# Antibody variants against Klebsiella pneumoniae 2-hydroxy-3-oxopropionate reductase

Target sequence: MSTLPKVAVLGLGAMGHAFASNLLKNGFTVAGWNRSPARGEDLQAHGLSLHATPQQAVADAEVIISMLADGEATLEVLAQIAPACQPQAIYCQMGTIGLPETRQAIALLRELQPAMTYIDAPVSGTKAPAEKAVEVARSSAESDAMA

Starting antibody Fv, numbered sequentially along each chain: VH: EVQLQESGPSLVKPSQTLSLTCSVTGDSITNDVWSWIRKFPGNKLEYMGYIDGPGNTYYHPSLKSRISITRDTSKNQYYLQLNSVTTEDTATYYCARFNMDYWGQGTSVTVSS VL: DIVLTQSPATLSVTPGDSVSLSCRASQSIAILLHWYQQKSHESPRLLIKYAKTLVSGIPSRFSGSGSGTDFTLSINSVETEDFGMYFCQQALRLPYTFGGGTKLEIK

Computed backbone of the complex, before any changes:
């Protein structure tokens, strides 16, 4: 019997919704947030804890999956959530953003929550979204978020 | 310690191309993102663009048709090229690391007939 | 573009006075605001990053505060070396933009 991490999914567009759905199917406790409040409502019937603010979504999360639209959205949300995160939580950037935005995100996280781990894990390949999310969550303690 | 230094002409004629070099020491330019910024007479600062480690660029939309930022990793230098200059391009030009903790000394460029 | 409005344009003070410089953004930039000092014939110097974090080597008389749209740089007991220009800069959205500056000058 293994204990699955509590997961927050930020951004419930097409891919983020798929991640949240597959995590729920695999028995994870999942919190979600999206800028458009109606997104993710269908997943509440499957156990999603849908939150009005990204801060509320991450408060109990051990793993945070970010699938926001672009680098600007990512930086804005990261600045809002970092003070509310668990100190040793793992932030997994799964949306594609540029190298400059990635450097800013890492620097911002180090400033606001230095014990958190940043993982750059953009979605690619043929793996199912749930398999990718589980893989990232289980292996994140072994990964170096920064070089 | 990272150091940056701009070099290039101090006078350029209208319609010509302004070409500047930033020489970087203390780190490889492939390890970071590198910017060009200019300061107009009257103390207005403008972010012009960047080049990153892999060579991707960003350009200010108002400059996009005239600007090019390139690099030579073997010389640890990156470059600004601004085409079709006018007197409104008269400014002090700075190179800077992306997080703007290190700046070059600046080079004054006048665009005049 | 995100417009940053700095006020006042000029502050005339005596060394030892305490001052506050304002930067107001046209839309929320969270804490993605930086402060720079530029003295005559010098390059800009980063003072404060992320609204309130003092850069290593900057005297503790400098401090920053604010979030969203309203930001303040404070100098507690101005010293003669503090006179010069002060700029704020937003780092949320490209193109990054700067305020018009506040000149701190001796009365």
């Amino acid at each position: 019997m293994s204990t699955l991490p509590k997961v927050a999914v930020l951004g419930l567009g097409a891919m983020g919704h798929a991640f949240a759905s597959n995590l729920l199917k695999n028995g994870f406790t999942v919190a979600g947030w999206n800028r458009s409040p109606a997104r993710g409502e269908d997943l509440q019937a499957h156990g999603l804890s849908l939150h009005a603010t990204p801060q509320q979504a991450v408060a109990d999360a051990e793993v945070i999956i970010s699938m926001l639209a672009d680098g600007e959205a990512t930086l804005e949300v990261l600045a809002q959530i970092a003070p509310a995160c668990q100190p040793q939580a793992i932030y997994c950037q799964m949306g594609t953003i540029g190298l400059p935005e990635t450097r800013q995100a890492i620097a911002l996280l180090r400033e606001l929550q230095p014990a958190m781990t940043y993982i750059d894990a953009p979605v690619s390949g043929t793996k199912a979204p749930a398999e990718k999310a589980v893989e990232v969550a289980r292996s994140s303690a072994e990964s170096d978020a920064m070089a | 310690e990272v150091q940056l230094q701009e070099s290039g002409p101090s006078l350029v004629k209208p319609s010509q191309t302004l070409s500047l070099t930033c020489s970087v020491t203390g780190d490889s330019i492939t390890n970071d993102v590198w910017s060009w910024i200019r300061k107009f007479p009257g103390n207005k600062l403008e972010y012009m663009g960047y080049i990153d480690g892999p060579g991707n660029t960003y350009y200010h939309p108002s400059l996009k048709s005239r600007i090019s930022i390139t690099r030579d990793t073997s010389k640890n230098q990156y470059y600004l090229q601004l085409n079709s200059v006018t007197t409104e391009d008269t400014a002090t030009y700075y190179c800077a690391r992306f997080n703007m903790d290190y700046w070059g000394q600046g080079t004054s460029v006048t665009v005049s007939s | 573009d995100i417009v940053l409005t700095q006020s006042p344009a000029t502050l005339s003070v005596t060394p030892g006075d305490s001052v506050s410089l304002s930067c107001r953004a046209s839309q929320s930039i969270a804490i993605l605001l930086h402060w720079y000092q530029q003295k005559s014939h010098e390059s800009p110097r980063l003072l404060i990053k992320y609204a309130k974090t003092l850069v290593s080597g900057i005297p503790s008389r400098f401090s920053g505060s604010g979030s969203g749209t309203d930001f303040t740089l404070s100098i507690n007991s101005v010293e003669t070396e503090d006179f010069g220009m002060y700029f704020c800069q937003q780092a949320l959205r490209l193109p990054y933009t700067f305020g018009g500056g506040t000149k701190l000058e001796i009365k």

All structures and outcomes described here come from computation, and none has been measured.

## Light-chain A30F

Changing light-chain Ala30 in CDR-L1 to phenylalanine gives a poorer predicted binder than the starting design. The change replaces a methyl group with a large aromatic ring, which generally needs a surface to rest on. Neither version of the antibody is placed reliably on the target, so no contact can explain the decline. The starting design remains the best so far.

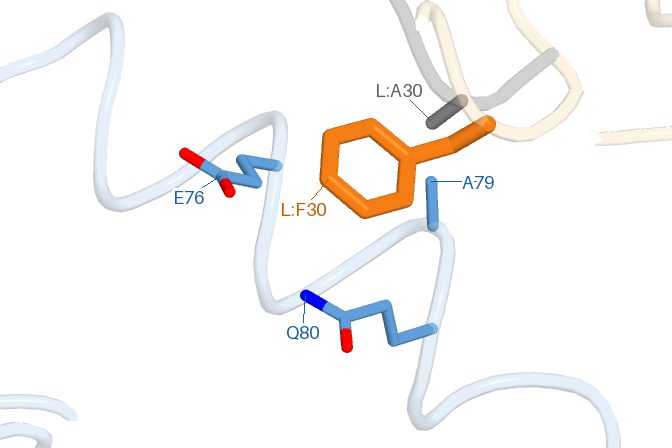
Light-chain A30F is shown with target Glu76, Ala79 and Gln80, with the old side chain in gray, the new one in orange and the target's residues in blue. Throughout, dashed lines are the polar contacts of just the one model drawn; only those that persist from model to model count as bonds in the text.

## Heavy-chain V33N

With V33N in heavy-chain CDR-H1, computed binding goes down. Asparagine puts a polar amide where valine offers a compact, branched hydrocarbon. The binding geometry is uncertain before and after, so the loss cannot be traced to a particular interaction. Val33 stays.

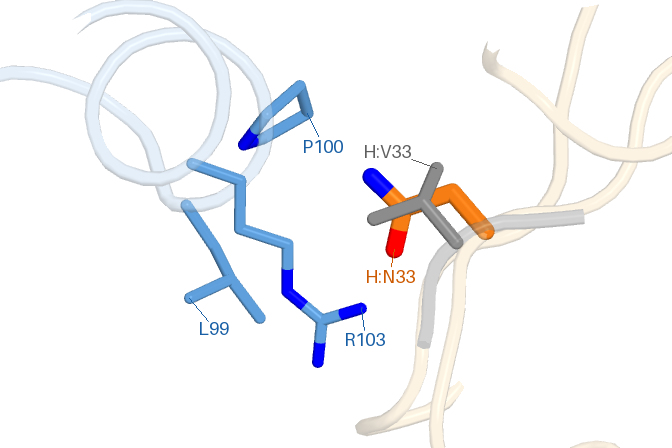
Heavy-chain V33N is shown with target Leu99, Pro100 and Arg103.

## Heavy-chain N31S

The N31S change, also in heavy-chain CDR-H1, leaves predicted binding about the same. Serine is shorter than asparagine, but both are small, polar and able to form hydrogen bonds. This variant also lacks a dependable position on the target, so the result says little about what the site needs. Asn31 is retained.

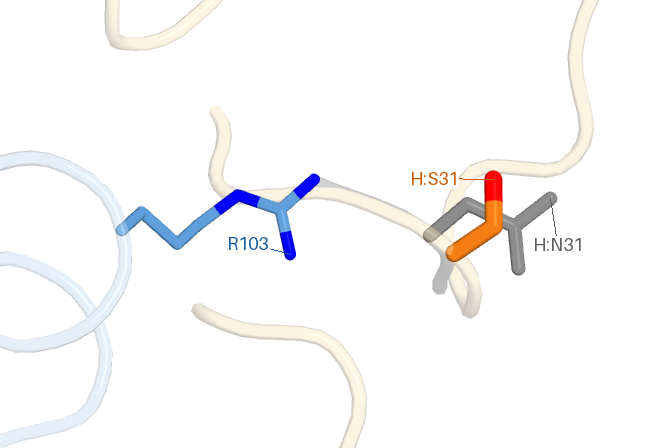
Heavy-chain N31S is shown with target Arg103.

## Light-chain I31L

The modelled interaction gets weaker when light-chain Ile31 in CDR-L1 becomes leucine. The two residues have the same size and similar hydrophobicity, differing in where the side chain branches. Shape may matter here, but neither complex is predicted well enough to show how. The starting design is still the best so far.

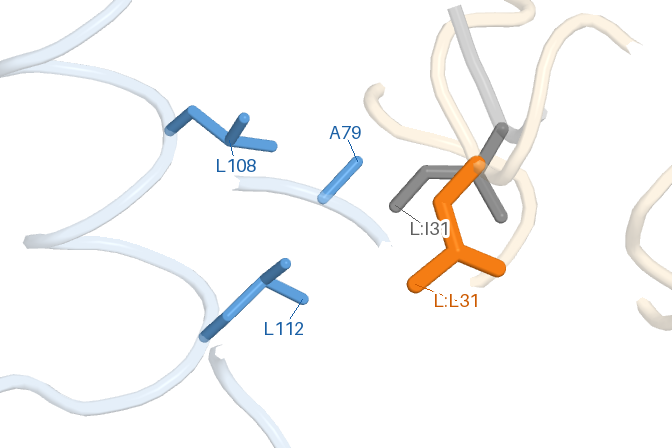
Light-chain I31L is shown with target Ala79, Leu108 and Leu112.

## Light-chain A91T

Light-chain A91T, in CDR-L3, makes a better predicted binder. With alanine here the antibody has no well-defined placement. With threonine it has one, and Thr91 forms a hydrogen bond to Gln104 in a target helix.

The glutamine amide can both donate and accept hydrogen bonds, which makes it a versatile partner for an antibody loop. Threonine adds a hydroxyl and a branch close to the backbone, and it may help CDR-L3 settle against this residue. Because the whole complex becomes better defined, the gain need not come from that bond alone. This variant becomes the best design so far, and Thr91 is carried forward.

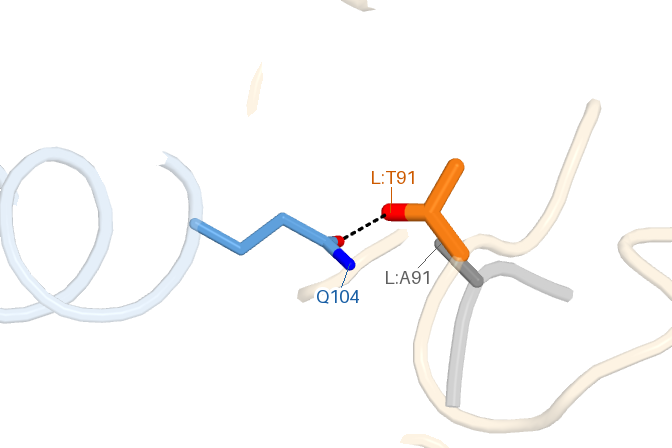
Light-chain A91T is shown with target Gln104.

## Heavy-chain G53F

Computed binding drops sharply with G53F in heavy-chain CDR-H2. In the best design so far, Gly53 only grazes target Leu99. With phenylalanine in its place, the antibody no longer has a reliable position on the target.

A nearby leucine might seem a natural partner for an aromatic ring, but there may be no room for one here. Glycine also permits backbone angles that other residues adopt poorly, so the change could distort the loop. The predictions do not separate these explanations, and Gly53 is kept.

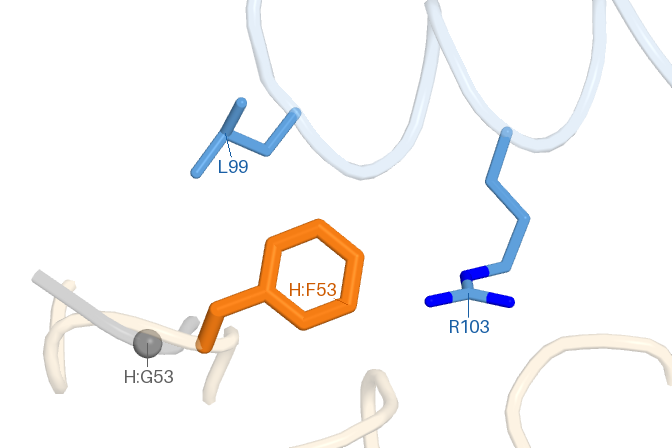
Heavy-chain G53F is shown with target Leu99 and Arg103.

## Heavy-chain Y50N

Replacing heavy-chain Tyr50 in CDR-H2 with asparagine yields a poorer predicted binder. Tyrosine packs against target Pro100, whereas the shorter asparagine makes only marginal contact with it. Aromatic rings pair well with the ring of proline, and losing that surface probably contributes to the decline. Elsewhere, light-chain Leu92 gains packing against target Glu76, but this is not enough to compensate. Tyr50 stays.

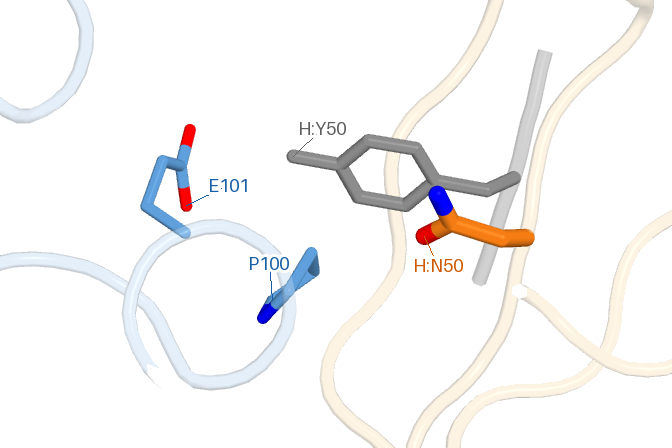
Heavy-chain Y50N is shown with target Pro100 and Glu101.

## Heavy-chain D52Y

With D52Y in heavy-chain CDR-H2, the modelled interaction gets much stronger. Aspartate lies against target Leu99. Tyrosine keeps that contact and extends across Pro100 as well.

These target residues form a nonpolar patch at the start of a helix, with little to offer a carboxylate. The likely benefit is twofold: a charge is removed from a hydrophobic surface, and a broad ring covers more of that surface. The variant, now carrying light-chain Thr91 and heavy-chain Tyr52, becomes the best design so far.

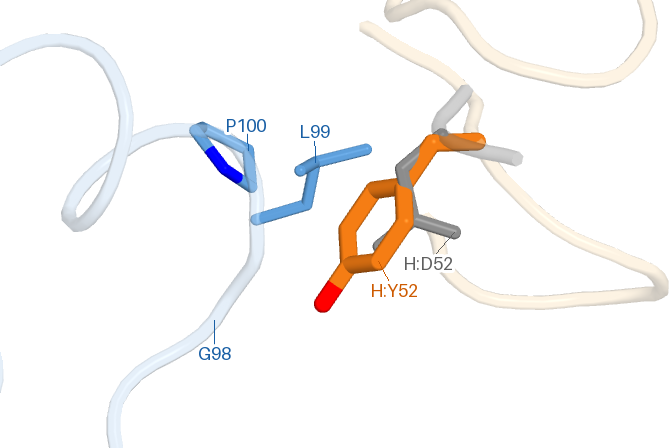
Heavy-chain D52Y is shown with target Gly98, Leu99 and Pro100.

## Light-chain A30F in the updated design

Light-chain A30F is tried again, this time alongside light-chain Thr91 and heavy-chain Tyr52, and computed binding goes up. Alanine only just reaches target Ala79, while phenylalanine lies across Glu76, Ala79 and Gln80, on neighbouring turns of a helix. The small alanine on the target plausibly leaves room for the ring, and the hydrocarbon portions of the glutamate and glutamine can flank it. Light-chain Leu92 loses its packing against target Leu75, yet the overall result is a gain.

The same change lowered predicted binding in the starting design. A reasonable inference is that the ring helps only once the rest of the antibody holds it against this helix. A result obtained while the complex is still uncertain can therefore be worth revisiting. Phe30 joins the best design so far.

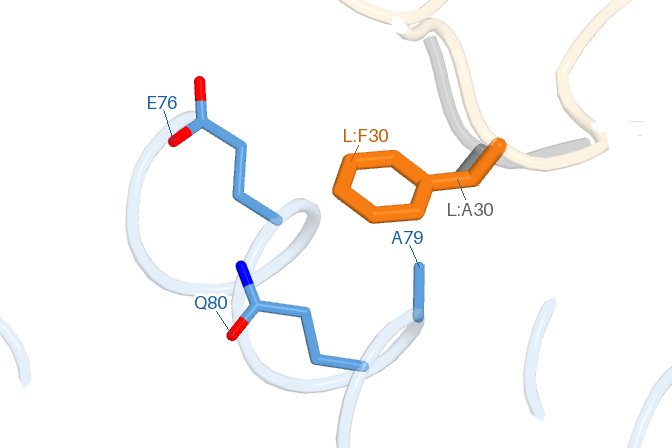
Light-chain A30F in the updated design is shown with target Glu76, Ala79 and Gln80.

## Light-chain F30S

Changing the new light-chain Phe30 to serine weakens the modelled interaction. The packing across target Glu76, Ala79 and Gln80 shrinks to a faint contact with Ala79, much as with alanine. Light-chain Leu92 regains its contact with target Leu75, while light-chain Tyr50 loses its packing against target Leu108.

Both small residues do less well than phenylalanine in this version of the antibody. That suggests the site rewards reach and surface area, for which a small hydroxyl is no substitute. Phe30 remains.

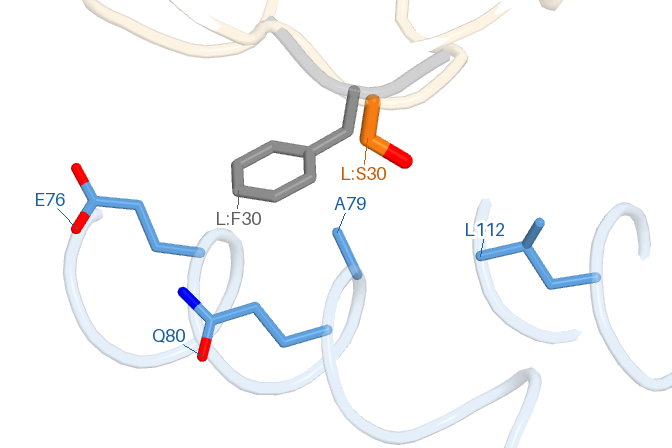
Light-chain F30S is shown with target Glu76, Ala79, Gln80 and Leu112.

## Light-chain R93T

Predicted binding is essentially unchanged by R93T in light-chain CDR-L3. Arginine packs against target Glu72 and forms salt bridges with Glu72 and Glu76. Threonine gives up the salt bridges, but still packs against Glu72 and forms a hydrogen bond to it. The backbone hydrogen bond between light-chain Leu94 and target Glu72 is also lost.

A positive charge looks well matched to these glutamates, yet a neutral polar residue does about as well. Salt bridges near solvent often contribute little because the charges already interact well with water, and that may be the case here. With no gain from the change, Arg93 is kept.

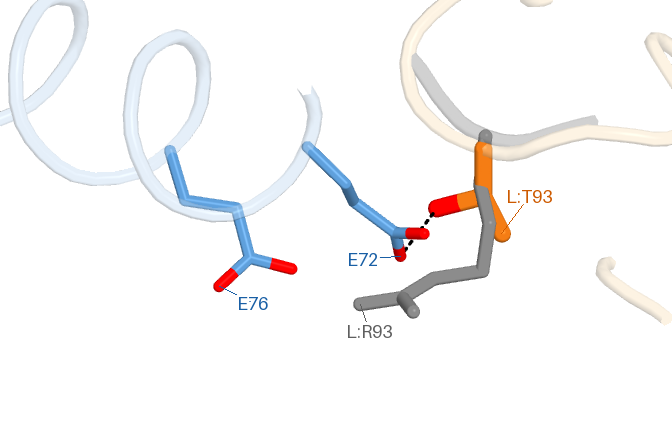
Light-chain R93T is shown with target Glu72 and Glu76.

## Heavy-chain Y50F

The variant with heavy-chain Y50F is a poorer predicted binder. The change removes only the hydroxyl, and phenylalanine packs against target Pro100 just as tyrosine does, so the contacts do not explain the difference. Since asparagine also falls short here, the position appears to favor the ring and hydroxyl together, although the hydroxyl's role is unresolved. Tyr50 is again retained.

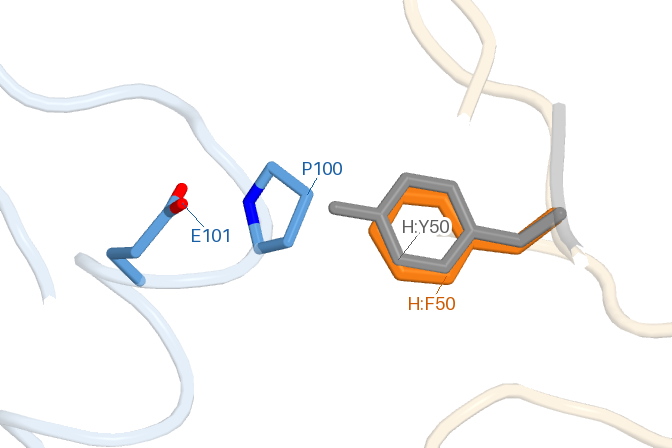
Heavy-chain Y50F is shown with target Pro100 and Glu101.

## Light-chain L92R

Light-chain L92R, in CDR-L3, sends computed binding down steeply. Leucine makes only light contact with target Glu72, Leu75 and Glu76. With arginine, the complex can no longer be predicted with confidence.

The nearby glutamates could in principle pair with arginine, but proximity does not guarantee a workable geometry. A long, charged side chain may fit badly beside target Leu75, or may disturb the loop that carries light-chain Thr91 and Arg93. As with heavy-chain Gly53, sparse contact does not mean that a position is free to change. Leu92 stays.

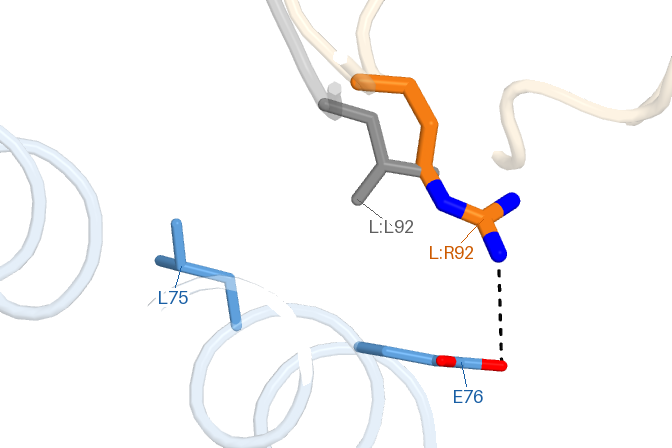
Light-chain L92R is shown with target Leu75 and Glu76.

## Heavy-chain Y52W

With Y52W in heavy-chain CDR-H2, the modelled interaction holds at about the same strength. Tryptophan keeps the packing against target Leu99 and Pro100 and also reaches Gly98 in the adjoining loop. That extra contact brings no clear benefit. Taken with the aspartate result, this suggests that the patch favors an aromatic ring and that tyrosine already covers the useful part. Tyr52 is kept.

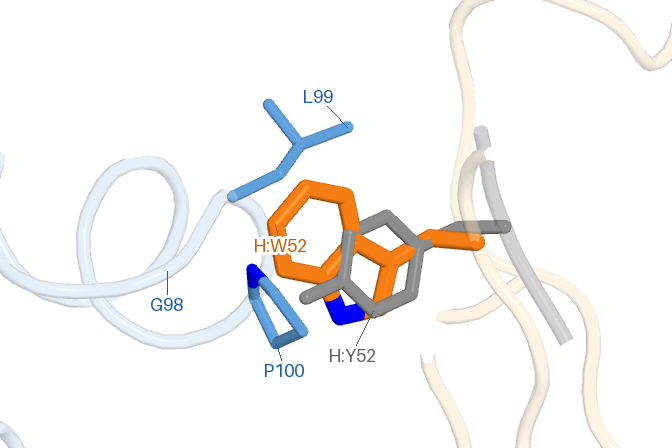
Heavy-chain Y52W is shown with target Gly98, Leu99 and Pro100.

## The final design

The best design overall carries light-chain A91T, heavy-chain D52Y and light-chain A30F. It is a much better predicted binder than the starting antibody, and its interface is modelled with confidence.

Final sequence: VH: EVQLQESGPSLVKPSQTLSLTCSVTGDSITNDVWSWIRKFPGNKLEYMGYIYGPGNTYYHPSLKSRISITRDTSKNQYYLQLNSVTTEDTATYYCARFNMDYWGQGTSVTVSS VL: DIVLTQSPATLSVTPGDSVSLSCRASQSIFILLHWYQQKSHESPRLLIKYAKTLVSGIPSRFSGSGSGTDFTLSINSVETEDFGMYFCQQTLRLPYTFGGGTKLEIK

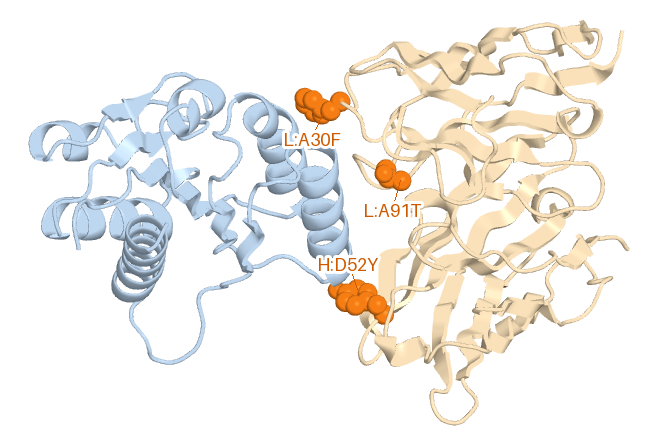
The whole final complex is shown with the target in pale blue, the binder in pale orange and the side chains that differ from the start as orange spheres.

## What the predictions favor against this target

The predictions favor aromatic cover over target Leu99 and Pro100. Heavy-chain position 52 takes tyrosine or tryptophan, and heavy-chain position 50 does best with tyrosine among the residues tried. Heavy-chain Val33 packs on the same patch, and heavy-chain Phe98 bridges target Pro100 and Gln104.

Polar contacts lie further along that helix. Target Gln104 forms a backbone hydrogen bond with light-chain Thr91 and a hydrogen bond with light-chain Tyr96, while target Arg103 forms a backbone hydrogen bond with heavy-chain Asn31. Beyond them, light-chain Ile31, Leu32 and Tyr50 gather around target Leu108, with Ile31 extending to target Leu112 and Tyr50 to target Ala107 and Glu111. Light-chain Thr53 hydrogen-bonds to that glutamate. Most of these supporting positions were not varied, so their individual importance is unknown.

On the other helix, the predictions favor phenylalanine at light-chain position 30, lying over target Glu76, Ala79 and Gln80 once the antibody is well placed. Target Glu72 accepts either arginine or threonine at light-chain position 93, so a positive charge there appears optional.

The predictions disfavor aspartate at heavy-chain position 52, small residues at light-chain position 30 in the settled interface, and asparagine or phenylalanine at heavy-chain position 50. Heavy-chain V33N and light-chain I31L also fare worse, though both were tried only while the complex was uncertain. The largest predicted losses come from phenylalanine at heavy-chain position 53 and arginine at light-chain position 92, where glycine and leucine are preferred despite their slight contact with the target.